# Side-chain edits at the interface of a minibinder with MraZ

The surface that this minibinder covers on the transcriptional regulator MraZ, from Sphingomonadales, centres on a short helical stretch. It presents proline, phenylalanine and methionine beside two basic side chains, with a loop following the helix and a glutamate on a nearby strand.

Target sequence: MADRELFEGFALQAVDQKGRVAIPADLRAAAERNSDIRQIVVGLHPFDPCLSAHDLSWSKEKYERLDRKEQQAADRGEDADPRAKRRAFGQVEKAPFDDSGRFVIPPFFRMKAGIQKWALFYGSGETFDIWAPERLMGDPDADPTLREICEYLCQAKGVTL

Starting binder sequence: SFLEEIFDRFGITEAEKAAFREQFLDDDGNLISAELFRSFGDEEWAEFFRDFREYYGPELAAQ

Predicted structure:
Amino acid sequence: MADRELFEGFALQAVDQKGRVAIPADLRAAAERNSDIRQIVVGLHPFDPCLSAHDLSWSKEKYERLDRKEQQAADRGEDADPRAKRRAFGQVEKAPFDDSGRFVIPPFFRMKAGIQKWALFYGSGETFDIWAPERLMGDPDADPTLREICEYLCQAKGVTL
Amino acid sequence: SFLEEIFDRFGITEAEKAAFREQFLDDDGNLISAELFRSFGDEEWAEFFRDFREYYGPELAAQ
Repeated sequence: MADRELFEGFALQAVDQKGRVAIPADLRAAAERNSDIRQIVVGLHPFDPCLSAHDLSWSKEKYERLDRKEQQAADRGEDADPRAKRRAFGQVEKAPFDDSGRFVIPPFFRMKAGIQKWALFYGSGETFDIWAPERLMGDPDADPTLREICEYLCQAKGVTL
Repeated sequence: SFLEEIFDRFGITEAEKAAFREQFLDDDGNLISAELFRSFGDEEWAEFFRDFREYYGPELAAQ
């Protein structure tokens, strides 16, 4: 049984001028327990205007889940979405993180998500999300509780958006 | 070169080129995410530069 450590919790992290940021301790610990390779896979979130990220070991299970969805569609006589695997495996970048948990958010994805000086990390179980606080606070469809968490963290760190 | 052709096609200013090189080239001068960028057609590049100008525009004005 390949049980994974889940990504849980949230934190607001400073992003330096080169786009480097530290993975919050609990998320980093899960990534390190799940994979011996210190890399994260970063892509655009499929539904929210943020990034979705995971450790390298998740990629095989992610493939198997998409493959099962294709089989289920075929069992119902339906066509599978051929773009799902392209998005999940082609439209991502791997970023190594160091002994301190720091990685460079790839500049294409950093720009698309609007991440500037601060990044909100949010564990979502199998993966974690990376938000620009400005984008989250300005999104009318955002989860109100997540917005409250973001506001609390910004106040606690003295961050003005 | 690949980037110079793209810059010319999309009318990228010298200030914008400098910002692009600072952010999207590594310390050795190699294009970061080169495989992704080489997959772009005109529509993807147009969207990219629209987002680029929005994201980096205030920084350019501060200089």

All structures and changes in binding described here are predictions of a computational model, not experimental observations.

The 63-residue binder initially sets F24, I32, L36, F40, F48 and F52 against target P107, F108 and M111, while its Y55 reaches the following loop and its E47 and D51 pair with target K112. Each mutant is made from, and compared with, the incumbent, meaning the best design so far.

## Q23G and F37L

Binder Q23, in helix 2, hydrogen-bonds to target R110, and F37, in helix 3, grazes target F108. With Q23G and F37L, predicted binding improves, and both edits are carried forward. Glycine gives up the hydrogen bond, but binder F24 now reaches target M111 and the Y55 backbone bonds to target Q116. Smaller side chains may let the binder settle differently, though neither edit can be credited alone.

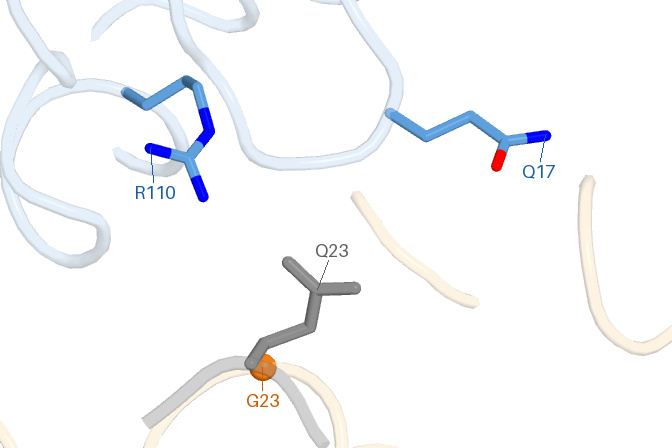
Q23G near target Q17 and R110, with the old side chain gray, the new one orange and target residues blue. Only one of the repeated predictions is pictured each time, with dashes for its possible hydrogen bonds; the text goes by what most predictions agree on, which may be fewer bonds.

## S33Q and Y55F

Binder S33, in a loop, hydrogen-bonds to target E93. Y55, in helix 4, lies against target M111 and G114 to Q116 and bonds to the I115 backbone. The predicted effect of S33Q with Y55F is strongly unfavorable for binding. Q33 gains packing and a bond to the target F108 backbone, while F55 stays in place without the I115 bond. These exchanges do not readily explain so large a loss.

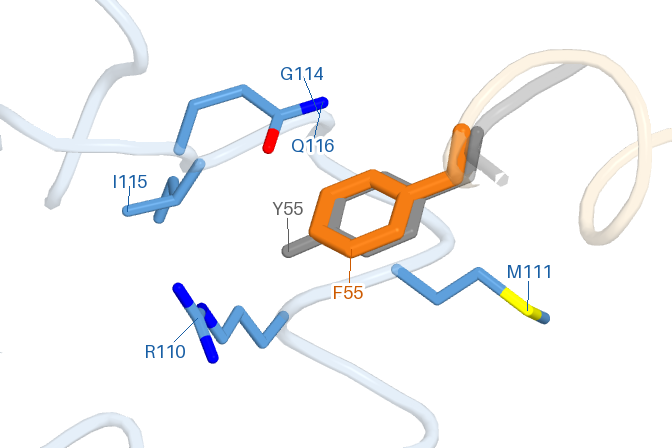
Y55F beside target R110, M111 and G114 to Q116.

## L36V and Y55L

Binder L36, in helix 3, rests on target F108, and Y55 spans target M111 and the adjoining loop. I read L36V with Y55L as a large predicted loss for binding. No reliable pose emerges, perhaps because two separate contacts are reduced at once.

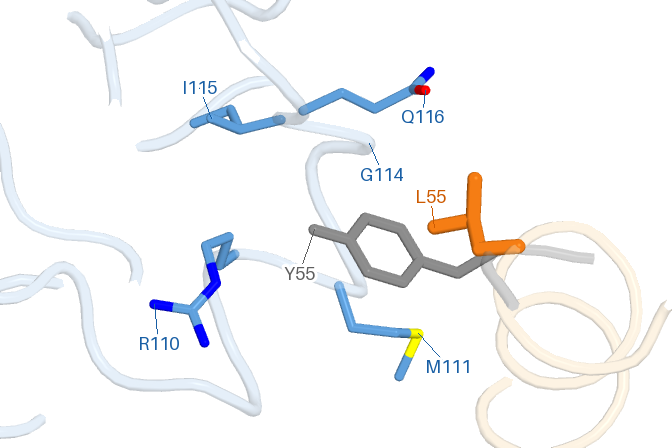
Y55L with target M111 and G114 to Q116.

## D27T, D51S and Y55V

Binder loop residue D27 brushes target K18, D51 in helix 4 forms a salt bridge with target K112, and Y55 covers the target loop. Per the model, binding after D27T, D51S and Y55V falls far below the incumbent's. The binder cannot be placed with confidence, plausibly because both a charge pair and a broad ring are gone.

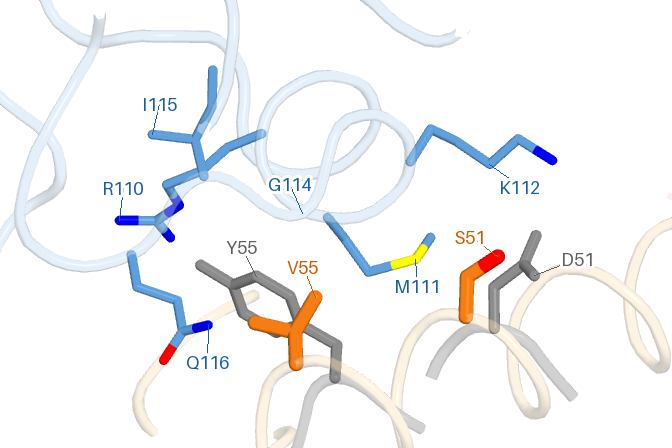
Y55V and D51S near target M111, K112 and I115.

## G23Q and S33E

Binder G23 scarcely meets target P107, and S33 bonds to target E93. The binder with G23Q and S33E is a weaker predicted hit than the incumbent. Q23 recovers its bond to target R110, but the contacts gained earlier by binder F24 and Y55 disappear. E33 bonds to the target F108 backbone while bringing a negative charge close to E93, which probably costs some repulsion.

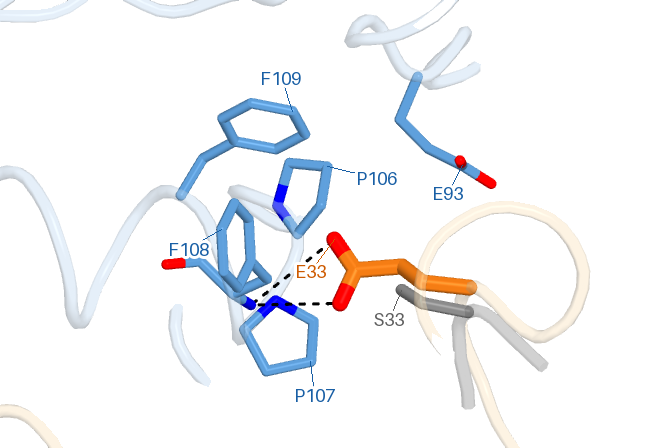
S33E beside target E93 and P106 to F109.

## L36A and F52I

Binder L36 contacts target F108, and F52, in helix 4, contacts target M111. With L36A and F52I, modelled binding weakens sharply. The pose is uncertain, but both replacements are smaller and would probably cover less of the target's nonpolar helix face.

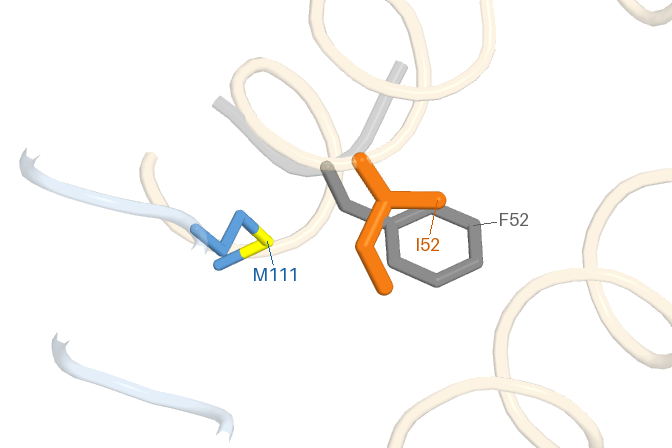
F52I next to target M111.

## L36M and Y55Q

Binder L36 and Y55 sit on target F108 and the loop beyond M111, respectively. The computed effect of L36M with Y55Q is highly unfavorable, and no dependable complex results. Glutamine can form hydrogen bonds but lacks a flat aromatic face, which may matter here; the contribution of methionine cannot be separated.

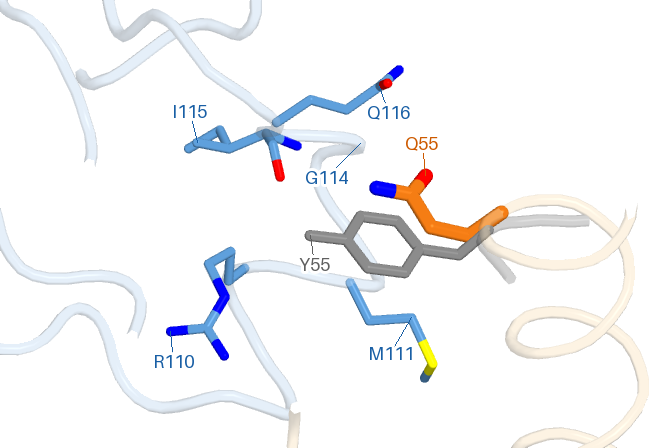
Y55Q with target R110, M111 and G114 to Q116.

## F48W and Y55N

Binder F48, in helix 4, bridges target F108 and M111, while Y55 lies along the target loop. As I see it, F48W with Y55N is a severe loss for predicted binding. The model finds no convincing arrangement. Tryptophan may crowd the centre of the interface, and asparagine may be too small and polar to replace tyrosine.

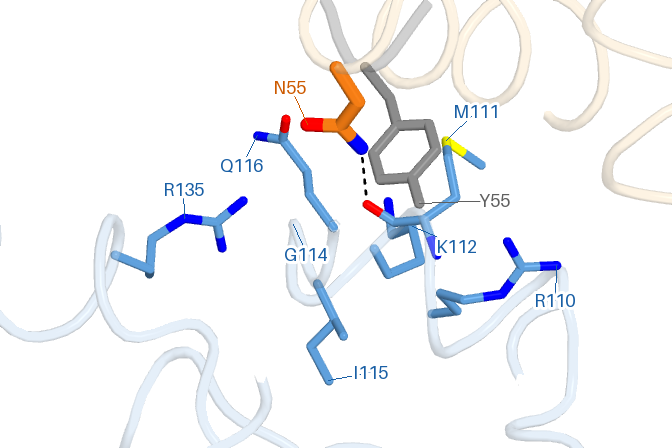
Y55N among target residues including M111, I115, Q116 and R135.

## S33W and G57A

Binder S33 bonds to target E93, whereas G57, in helix 4, has no lasting target contact. Per the model, binding after S33W and G57A moves steeply downward. W33 keeps a bond to E93 and meets target Q91 and F109, but binder I32 and F40 lose their packing on target P107 and F108. The bulky indole seems to gain its contacts by displacing others.

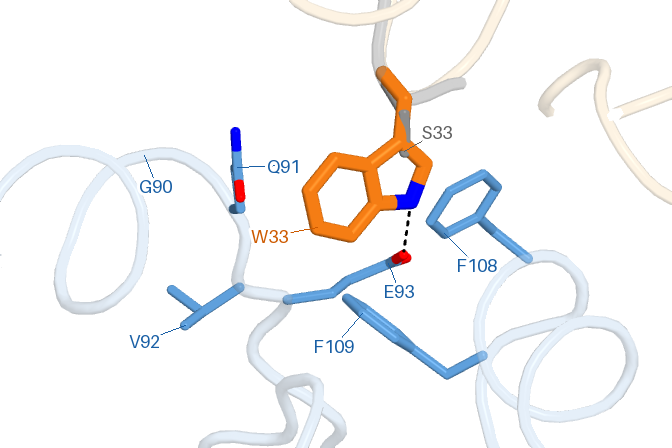
S33W near target Q91, E93 and F109, with the old binder laid onto the new pose.

## S33Q, E35N and L36I

Binder S33 bonds to target E93, E35 in helix 3 has no steady partner, and L36 rests on target F108. The binder with S33Q, E35N and L36I is a stronger predicted hit and becomes the incumbent. Q33 lies against target P106 and F108 and bonds to the F108 backbone, N35 grazes target E93, and I36 reaches both F108 and F109. Wider nonpolar coverage and less negative charge near E93 could each contribute.

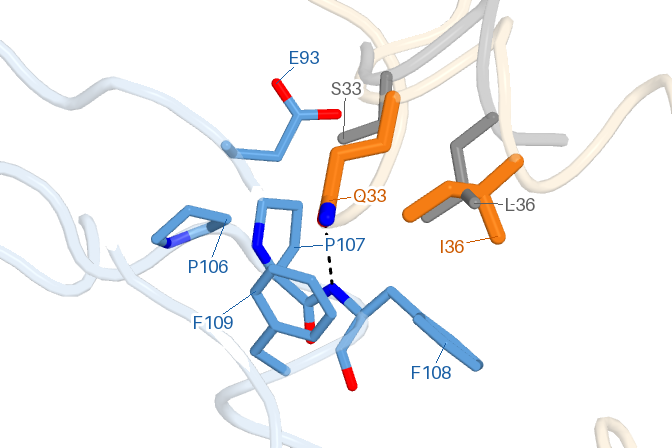
S33Q and L36I with target E93 and P106 to F109.

## F40I and Y55T

Binder loop residue F40 leans on target F108, and Y55 now covers target R110 as well as M111 and the loop. With F40I and Y55T, predicted binding weakens greatly. No pose is trustworthy, suggesting that short, branched side chains cannot replace both rings.

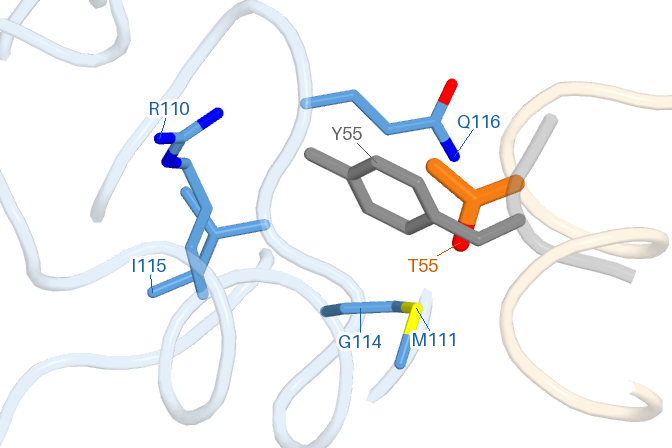
Y55T beside target R110, M111 and G114 to Q116.

## N35D and F52L

Binder N35 lightly touches target E93, and F52 rests on target M111. The modelled effect of N35D with F52L is unfavorable for binding. L52 still contacts M111, now joined by binder D51, while D35 has no stable contact. Renewed negative charge near E93 or a poorer fit of leucine might be responsible.

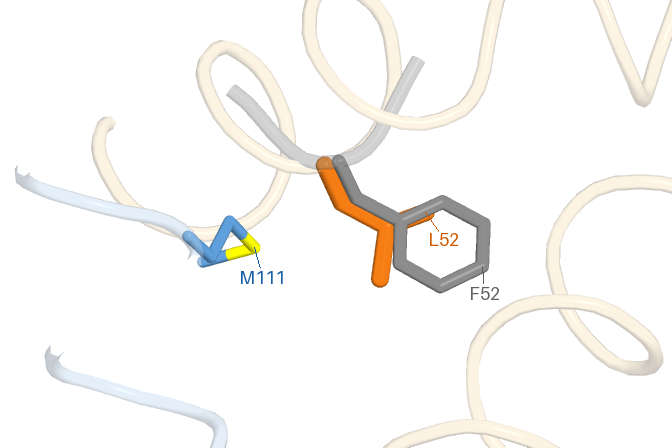
F52L next to target M111.

## F24Y and Q33Y

Binder F24, in helix 2, covers target P107 and F108, and Q33 bonds to the F108 backbone. I take F24Y with Q33Y to be a major predicted loss for binding. The pose is unresolved; a hydroxyl on a nonpolar patch and excess bulk at position 33 are both possible causes.

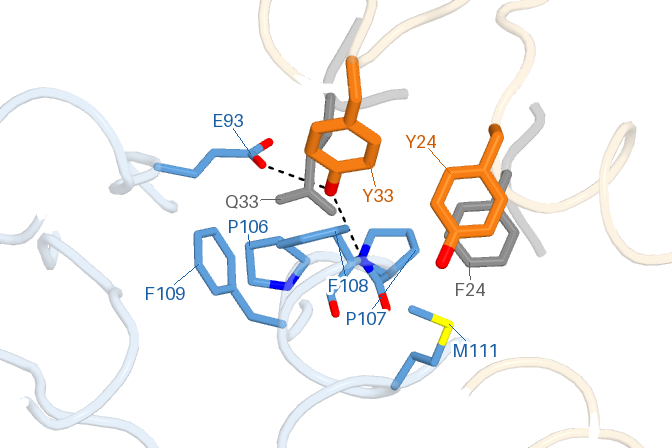
Q33Y and F24Y near target E93, P106 to F109 and M111.

## I32T and F52V

Binder loop residue I32 sits on target P107, and F52 on target M111. Per the model, binding after I32T and F52V drops far below the incumbent's. There is no reliable structure to inspect, but both edits remove nonpolar surface that probably helps seat the binder.

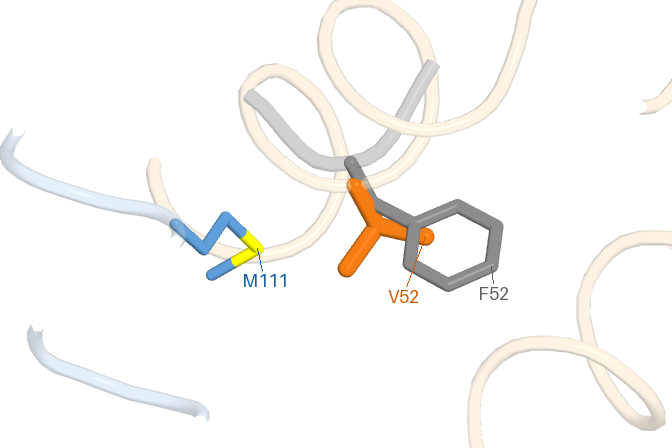
F52V with target M111.

## G23W and E47Q

Binder G23 skims target P107, and E47, in helix 4, forms a salt bridge with target K112. The binder with G23W and E47Q is a weaker computed hit than the incumbent. W23 reaches target K18, while neutral Q47 hardly meets K112. Binder N35 and Y56 gain bonds to the target backbone, but F52 leaves M111 and Y55 loses its Q116 bond. These losses and the missing salt bridge apparently outweigh the gains.

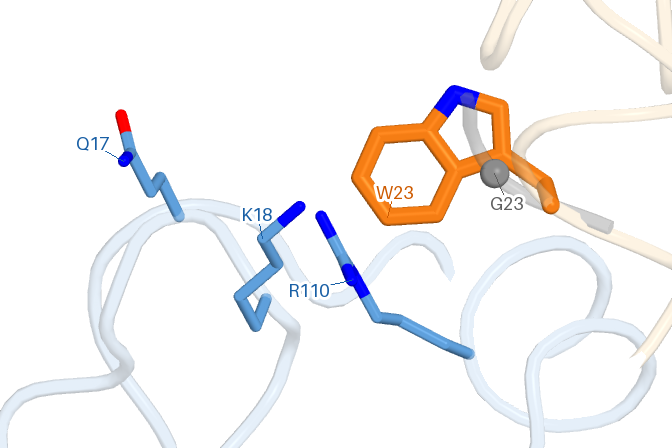
G23W near target Q17, K18 and R110.

## I32L and Y55F

Binder I32 contacts target P107, and Y55 bonds to the target I115 backbone. With I32L and Y55F, predicted binding improves, and both edits are kept. L32 stays on P107, which binder Q33 now also contacts. F55 loses the I115 bond but retains the ring's packing and the backbone bond to target Q116, so the hydroxyl appears dispensable. Q33 and F55 fared very poorly together earlier, which suggests that their value depends on the surrounding residues.

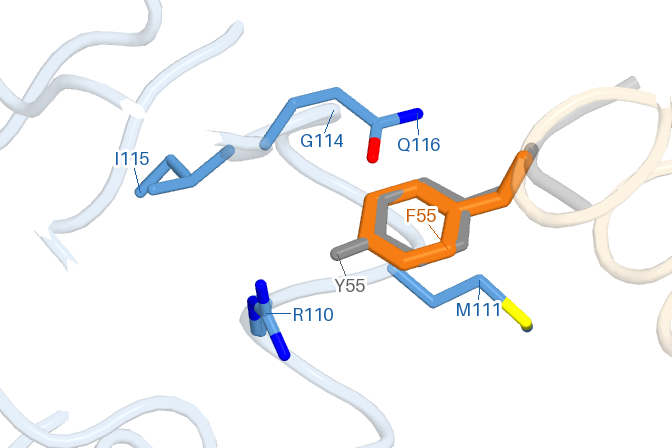
Y55F against target R110, M111 and G114 to Q116.

## D51I and P58D

Binder D51 pairs with target K112, while P58, in helix 4, has no persistent target contact. The predicted effect of D51I with P58D is very unfavorable, leaving the binder without a credible placement. Isoleucine cannot form the salt bridge, a likely cause although it is not tested alone.

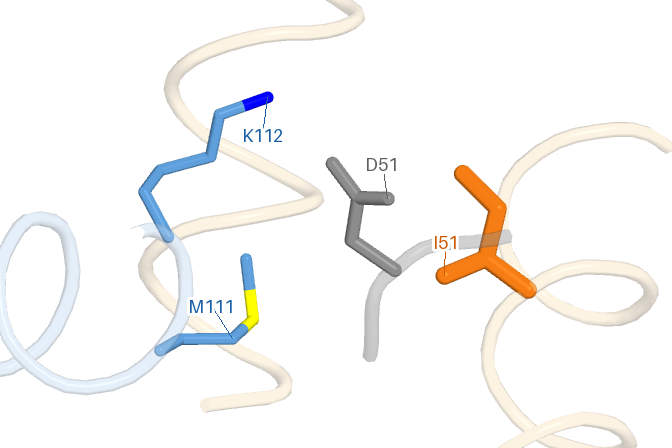
D51I near target M111 and K112, with the mutant laid onto the earlier design's pose.

## G57A and P58D

Neither G57 nor P58 of the binder steadily contacts the target. In my reading, G57A with P58D is a predicted gain for binding, and this mutant becomes the incumbent. The new residues also lack target partners, so contacts do not explain the gain. Replacing glycine and proline may stabilize helix 4. The result also points toward S33W and D51I as the liabilities in the earlier mutants carrying these edits.

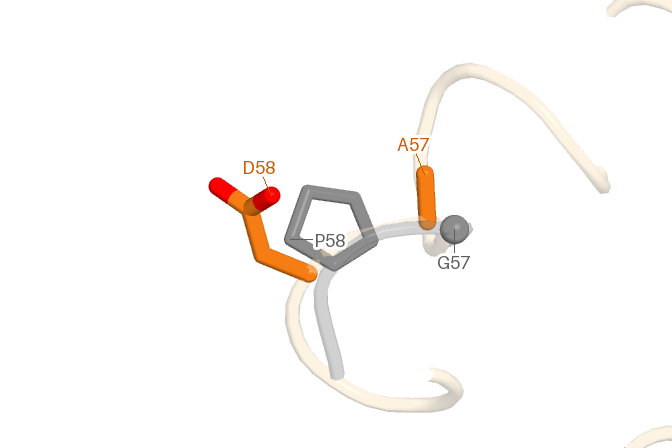
G57A and P58D, with no target residue close enough to be drawn.

## G23F, N35E and D51E

Binder G23 brushes target P107, N35 grazes target G90 and E93, and D51 pairs with target K112. Per the model, binding after G23F, N35E and D51E moves sharply downward. F23 meets target Q17, E35 finds no steady partner, and E51 keeps the salt bridge. However, binder E47 loses its bridge to K112, L37 its packing on target F108, and F55 its bond to target Q116. The larger side chains may shift the binder on the site.

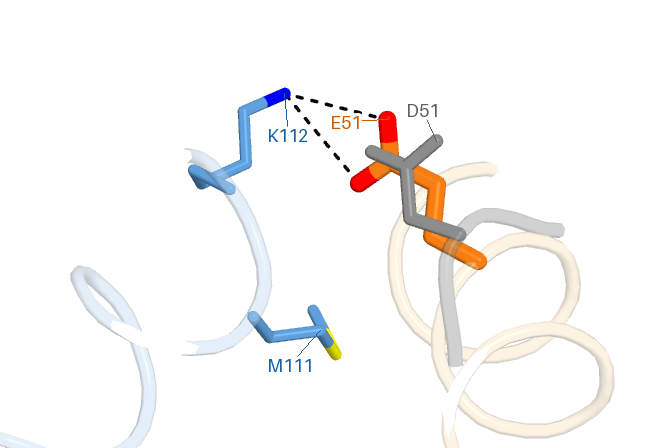
D51E beside target M111 and K112.

## What this surface asks of a binder

The best design overall is the one produced by G57A and P58D, which also carries Q23G, I32L, S33Q, E35N, L36I, F37L and Y55F. It is predicted to bind far better than the starting design, with a confidently modelled interface.

Final binder sequence: SFLEEIFDRFGITEAEKAAFREGFLDDDGNLLQANILRSFGDEEWAEFFRDFREFYADELAAQ

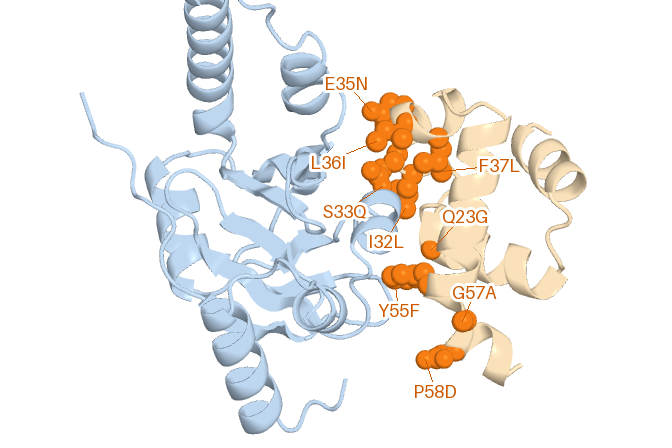
The final complex, with the target pale blue, the binder pale orange and side chains that differ from the start as orange spheres.

Because every mutant combines edits, preferences at single positions remain inferences. The predictions favor broad nonpolar coverage of target P107, F108, F109 and M111, supplied by binder phenylalanines at 24, 40, 48 and 52 and aliphatic side chains at 32, 36 and 37. They favor an aromatic ring at binder position 55 against the target loop, glutamine at 33 bonding to the target F108 backbone when N35 and I36 accompany it, and binder E47 and D51 paired with target K112. Away from the interface, they favor alanine and aspartate at 57 and 58.

The predictions argue against nonaromatic residues at binder position 55, smaller residues at 52, bulky rings at 23 or 33, acidic residues at 33 or 35 near target E93, and edits that disturb the salt bridges to target K112.